The target is a pyridoxamine 5'-phosphate oxidase family protein from Erysipelothrix.

Target sequence: MFEWVTGNAELEIVTLSDRSLTLNQNAMVHFVDSQFVLVGFSDDGKVGIKPVTKRDLELNAYPKQNLHKISIGKGYAKINNRALCDLIASKINKPLDGQKVIAEYDDHQHTLVFDLDAINTKGVIG

Starting antibody Fv: VH: QVQLVQSGAEVKKPGASVKVSCKASGYTYTNPFMHWVRQAPGQGLEWMGYILMSKGKQKYNEKFRGKATMTSDTSASTAYMELSSLRSDDTAVYYCARNDPNGPKTDYWGQGTTVTVSS VL: DIVMTQSPSTLSASVGDRVTITCKASQDIEKRLAWYQQKPGKAPKLLISDASTLQSGVPSRFSGSGSGTEFTLTISSLQPDDFATYFCQQDGELPLTFGQGTKLEIK

A model of the two together, with the target as the first chain:
Amino acid sequence: MFEWVTGNAELEIVTLSDRSLTLNQNAMVHFVDSQFVLVGFSDDGKVGIKPVTKRDLELNAYPKQNLHKISIGKGYAKINNRALCDLIASKINKPLDGQKVIAEYDDHQHTLVFDLDAINTKGVIG
Amino acid sequence: QVQLVQSGAEVKKPGASVKVSCKASGYTYTNPFMHWVRQAPGQGLEWMGYILMSKGKQKYNEKFRGKATMTSDTSASTAYMELSSLRSDDTAVYYCARNDPNGPKTDYWGQGTTVTVSS
Amino acid sequence: DIVMTQSPSTLSASVGDRVTITCKASQDIEKRLAWYQQKPGKAPKLLISDASTLQSGVPSRFSGSGSGTEFTLTISSLQPDDFATYFCQQDGELPLTFGQGTKLEIK
């Protein structure tokens, strides 16, 4: 279960709190040109965060109600959305209070993916 | 350990340009952001923008769009900032800075490069 | 842009004093606030990140608090090394913006 590395320099990390998702610097690199993301859930218990491009917005590629704002800061990107976080909390049946999960960017689907089951097991980055 | 070493002080005339360098050493990770911050004499700090050095993508504070041009040379681990059409109010200390992806608890700054614009 | 307003602009104090510096943001920035110390001729030094997280090697007499729009930096017992200029910075939204600074002077 544990694949600890010396330091977390290359890990893409999502931090889950009661009203926001926070992407560390490595995860943020996929989103530096985006003002919005899509967030979705898979049948096998994964969460996907997909950057929405300016081209996508110009073409109205996605319903506006599906767009979540992403803020790009120094060393962090943040998605402020309490309703989304409440939904995640209900899916794992516990409150979100700063849990960190390892994510991986799927270059094929252009989506940052993490596993909800990783939140419920020991060995998640603390 | 991470170090940022900047090029030396510059004295320029109005209308000239200057290119400041910031060489990084001690890095072991792949997606570094390099920020540029200026401080005019006796003044506060102003964020100018960043460059994502691995991808050469920049984000500028709109105040400096057209004045500053950020580039990078990843093989030399060096970021550059060029200031064009210098005016006397471009006189300042220019810092490069970055945070360590190991967490927000680490912050690294270059020693600063003084650019003086005088006729 | 998020405007960061510090008070006071200048603070005179003696060694051993407890001092506080206030920083206000023009909009809710949660805890996305850093405190920097700067001495003449030197680059800024990060003291506190995320409003209250003390950086490695920073003395425990420094502390930060606040969230949302109002933040404080406290030095519980001033030492001679603490006389400097202090800046707050919001780091949650671009453009990154700094407060105008607070110069802490020996009385």

The site has two parts. Target helix residues Gln25, Met28 and Val29, with nearby Val32 and Asp33, face VH. Strand residues Ile72, Tyr76 and Lys78 face VL, and both chains meet loop residue Lys74. Numbering is sequential along each chain. All structures and binding effects here are computed, not measured.

## Mutant 1: VH L52F

L52F enlarges VH Leu52, which rests against target Val29 from CDR-H2. This variant's predicted binding falls far short of the starting design's. No reliable pose emerges, possibly because the space beside Val29 cannot take an aromatic ring.

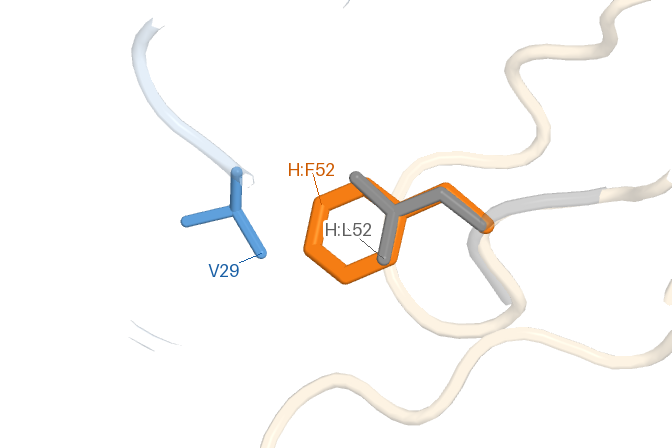
VH L52F overlaid on the earlier pose beside target Val29, with the old side chain gray, the new one orange and the target blue. In every panel, a dashed line is a polar contact in that particular model; the text counts only contacts that most of the models share.

## Mutant 2: VL R32L

R32L replaces VL Arg32 in CDR-L1, which lies against target Tyr76, near the like charge of Lys78. With this change, modelled binding appears diminished. The binder's placement is uncertain, but arginine's reach and polarity may be worth more than relief from repulsion.

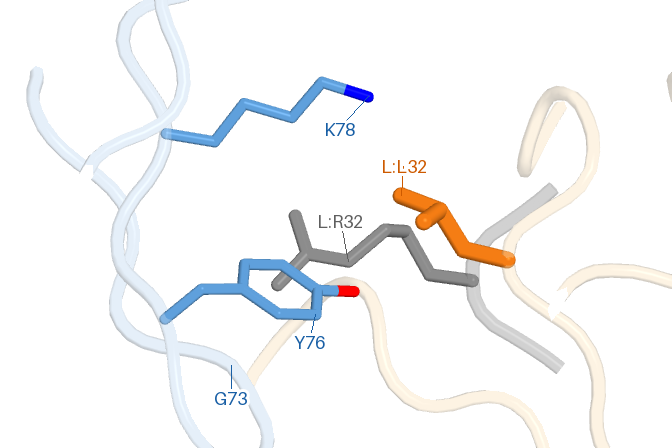
VL R32L with target Gly73, Tyr76 and Lys78.

## Mutant 3: VH T30K

T30K lengthens VH Thr30, a CDR-H1 residue that grazes target Glu10. The change is predicted to enhance affinity, and this mutant becomes the working design. Lys30 only brushes target Glu10 and Asn26, but VH Asn31 gains a hydrogen bond to Asn26, and VH Asn102 meets target Asn8. These contacts, or attraction to Glu10, may account for the gain.

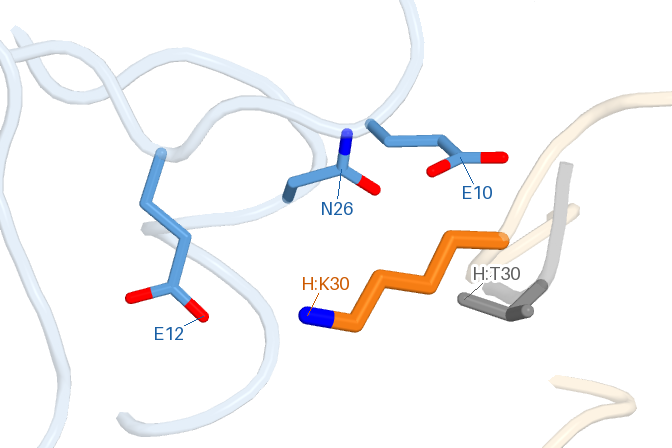
VH T30K with target Glu10, Glu12 and Asn26.

## Mutant 4: VL L96E

L96E puts an acid in CDR-L3, where VL Leu96 lies against target Lys74. It is predicted to make a far looser binder than the working design. No dependable pose results. Burying a carboxylate may cost more than the lysine's charge repays.

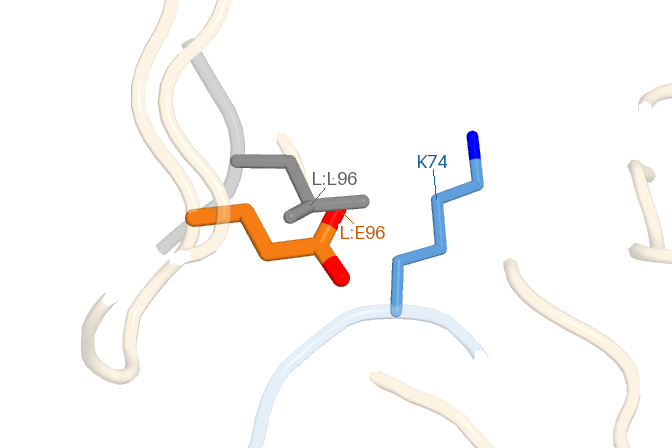
VL L96E with target Lys74.

## Mutant 5: CDR-H3 and CDR-L1

VH N99D, P101L and D107T accompany VL R32H. VH Asn99 and Pro101 contact target Gln25, while Asn99 also touches target Lys74, the salt-bridge partner of VH Asp107. VL Arg32 contacts target Tyr76 and the Lys74 backbone. In predicted binding, this variant greatly underperforms the working design. Its pose is unresolved. Removing the salt-bridging acid is a plausible cause, though not isolated.

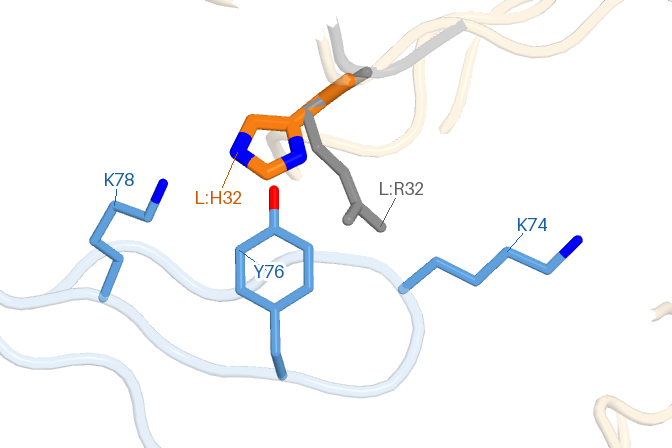
VL R32H with target Lys74, Tyr76 and Lys78.

## Mutant 6: changes across four loops

VH F33Q and L52G join VL R32Q and E93A. VH Phe33 covers target Gln25, Met28, Val29 and Val32, with VH Leu52 also on Val29. VL Arg32 contacts target Lys74 and Tyr76, and VL Glu93 grazes target Ile72 and Gly73. With these changes, computed binding appears sharply diminished. No clear placement is found, perhaps because so much hydrophobic packing is removed.

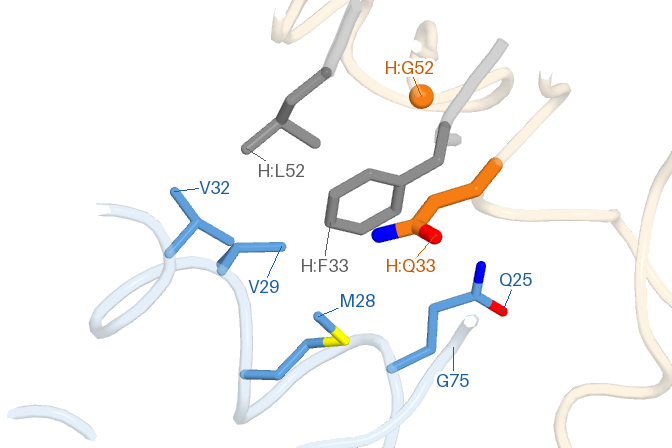
VH F33Q and L52G with target Gln25, Met28, Val29, Val32 and Gly75.

## Mutant 7: VL D91Q

D91Q neutralizes VL Asp91 in CDR-L3, which touches target Lys74 and shares a backbone hydrogen bond with it. The change is affinity-enhancing in the prediction and is kept. Gln91 makes the same contacts, and VH Asn102 leaves target Asn8, so the contacts do not explain the gain.

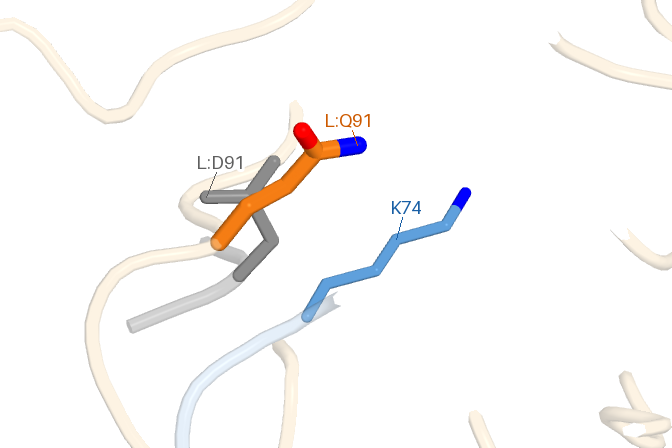
VL D91Q with target Lys74.

## Mutant 8: CDR-H1 and CDR-L3

VH Y29Q comes with VL Q91L, G92S and E93M. The old residues contact, in order, target Ala9, Lys74, Tyr76 and, faintly, Ile72 and Gly73. Together the changes are expected to loosen binding. The three VL positions keep their contacts, VH Gln29 hydrogen-bonds to target Gln25, and VH His35 meets Lys74. Losing the Ala9 packing, or VL Tyr36's hydrogen bond to Lys74, may be responsible.

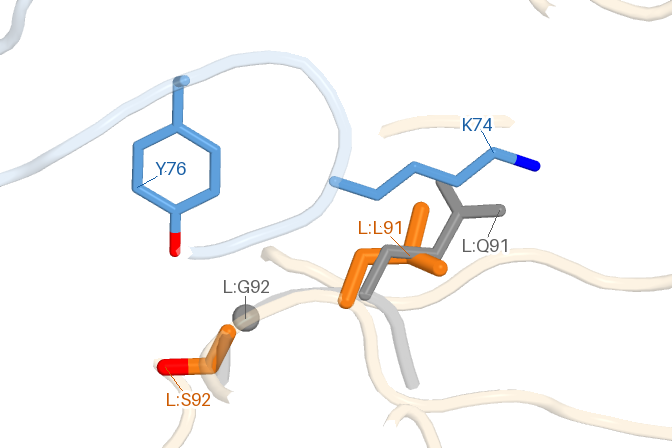
VL Q91L and G92S with target Lys74 and Tyr76.

## Mutant 9: VL L96E with Gln91

L96E again replaces the leucine against target Lys74, now alongside VL Gln91. The variant's modelled binding underperforms the working design's. Glu96 touches Lys74 without forming a salt bridge, and VL Tyr36 loses its hydrogen bond to that lysine. This position seems to prefer a nonpolar side chain.

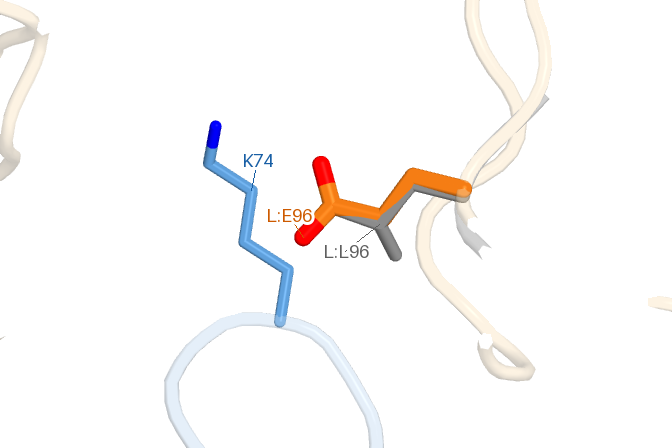
VL L96E beside target Lys74.

## Mutant 10: VH K55F

K55F places a ring in CDR-H2, where VH Lys55 leans on target Val29. In its presence, predicted binding appears greatly diminished. Phe55 still meets Val29, leaving the drop unexplained by contacts.

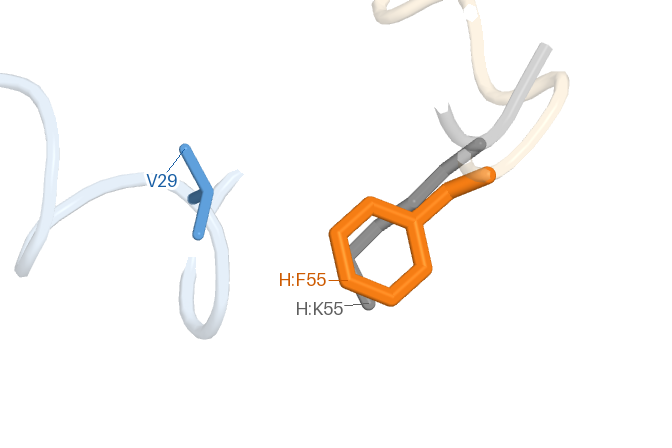
VH K55F with target Val29.

## Mutant 11: VL G92Y

G92Y adds a side chain to VL Gly92 in CDR-L3, whose backbone hydrogen-bonds to target Tyr76. The change is computed to enhance affinity and is carried forward. That bond persists, while VH Lys55 eases away from target Val29. No new contact explains the gain, though tyrosine may stiffen the loop.

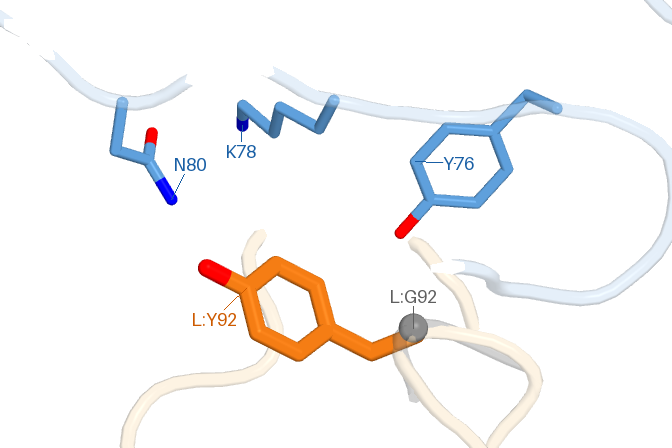
VL G92Y with target Tyr76, Lys78 and Asn80.

## Mutant 12: the VH loops and CDR-L1

VH K30T, K55R and N99D join VL R32H. The two lysines graze target Glu10 and Val29 respectively, VH Asn99 contacts target Gln25 and Lys74, and VL Arg32 meets target Tyr76. The set is predicted to make a looser binder. VH Arg55 hydrogen-bonds to target His30, VL His32 does so to target Tyr76 and Lys78, and VH Asp99 salt-bridges Lys74. Undoing T30K or losing the Gln25 hydrogen bond may outweigh these additions.

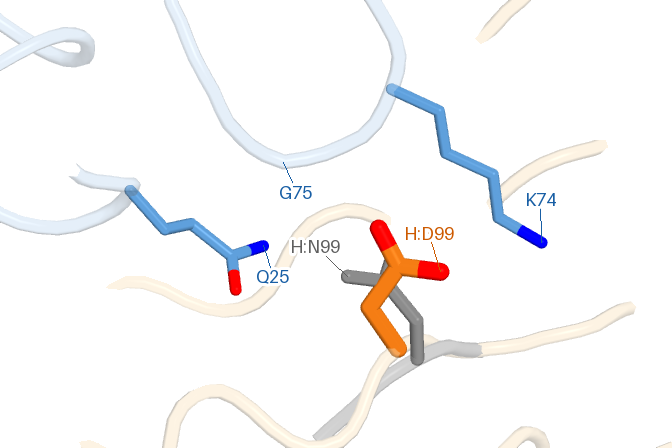
VH N99D with target Gln25, Lys74 and Gly75.

## Mutant 13: VL E93I

E93I replaces VL Glu93 in CDR-L3, which skims target Ile72 and Gly73. The variant's predicted binding roughly parallels the working design's, and it is not adopted. Ile93 settles against target Ser71, apparently adding little.

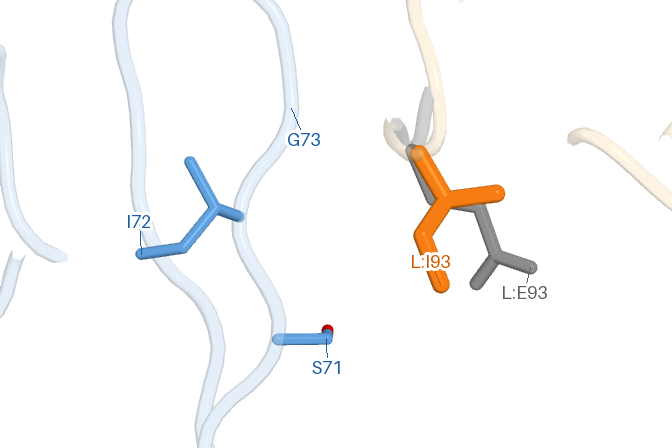
VL E93I with target Ser71, Ile72 and Gly73.

## Mutant 14: CDR-H1, CDR-H3 and CDR-L3

VH P32V, T106D and D107E accompany VL E93I. VH Pro32 and Thr106 lack steady target contacts, VH Asp107 pairs with target Lys74, and VL Glu93 skims target Ile72 and Gly73. With these changes, modelled binding appears enhanced, and all four are kept.

VH Glu107 retains the salt bridge, VH Val32 brushes target Gln25, and VL Ile93 meets target Ser71. VH Tyr29 gains packing against target Ala9, and VH Asn31 hydrogen-bonds to target Gln25 and Asn26. Meanwhile VH Leu52 and Lys57 lose packing against target Val32 and Asp33, and VH Asn99 loses a hydrogen bond to Gln25. Since E93I alone is neutral, the VH changes probably contribute, though none is isolated.

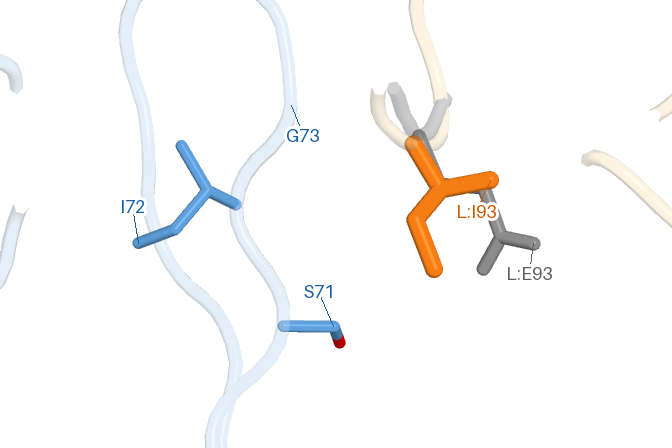
VL E93I beside target Ser71, Ile72 and Gly73.

## Mutant 15: CDR-H2, CDR-H3 and CDR-L3

VH L52W, P101G and E107Q join VL L94W. The old residues contact target Val29, Gln25, Lys74 and Ile72, respectively. This variant's predicted binding trails the working design's by a wide margin. No trustworthy pose emerges. Crowding by the tryptophans, a floppier CDR-H3 and the missing charge could each contribute.

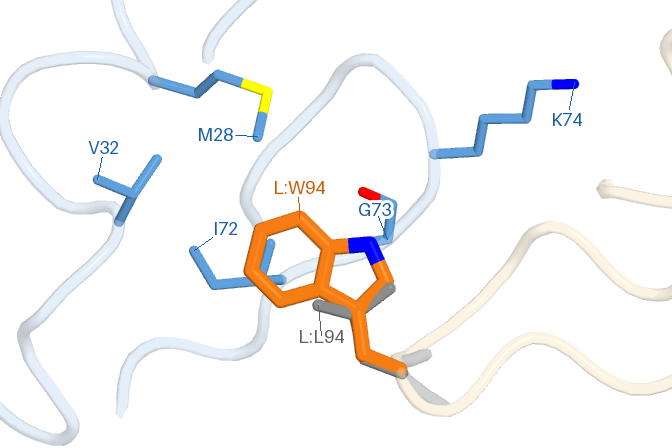
VL L94W overlaid on the earlier pose, with target Met28, Val32, Ile72, Gly73 and Lys74.

## The resulting design

Mutant 14 ranks highest, with predicted binding far better than the start's. It carries VH T30K, P32V, T106D and D107E, plus VL D91Q, G92Y and E93I.

Final sequence: VH: QVQLVQSGAEVKKPGASVKVSCKASGYTYKNVFMHWVRQAPGQGLEWMGYILMSKGKQKYNEKFRGKATMTSDTSASTAYMELSSLRSDDTAVYYCARNDPNGPKDEYWGQGTTVTVSS VL: DIVMTQSPSTLSASVGDRVTITCKASQDIEKRLAWYQQKPGKAPKLLISDASTLQSGVPSRFSGSGSGTEFTLTISSLQPDDFATYFCQQQYILPLTFGQGTKLEIK

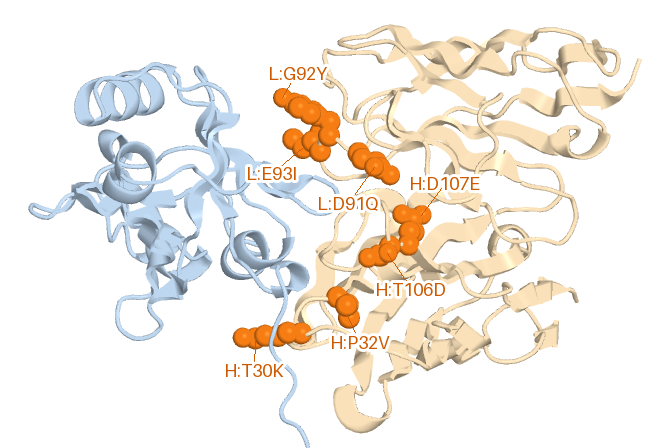
The final complex, with the target pale blue, the binder pale orange and side chains that differ from the start as orange spheres.

The predictions favor surrounding target Lys74 with an acid at VH 107, a hydrogen bond from VL Tyr36, and uncharged packing from VL Gln91 and Leu96. The target helix suits hydrophobic VH Phe33 and Leu52, bordered by polar VH Asn31 and Asn99. Along the target's 72–78 stretch, VL 91, 92 and 94 supply backbone hydrogen bonds, VL Arg32 lies against Tyr76, and VL Glu30 pairs with Lys78. Lysine at VH 30 and tyrosine at VL 92 are also favored.

The predictions disfavor phenylalanine at VH 52 or 55, leucine at VL 32, and glutamate at VL 96, even though that position adjoins a target lysine.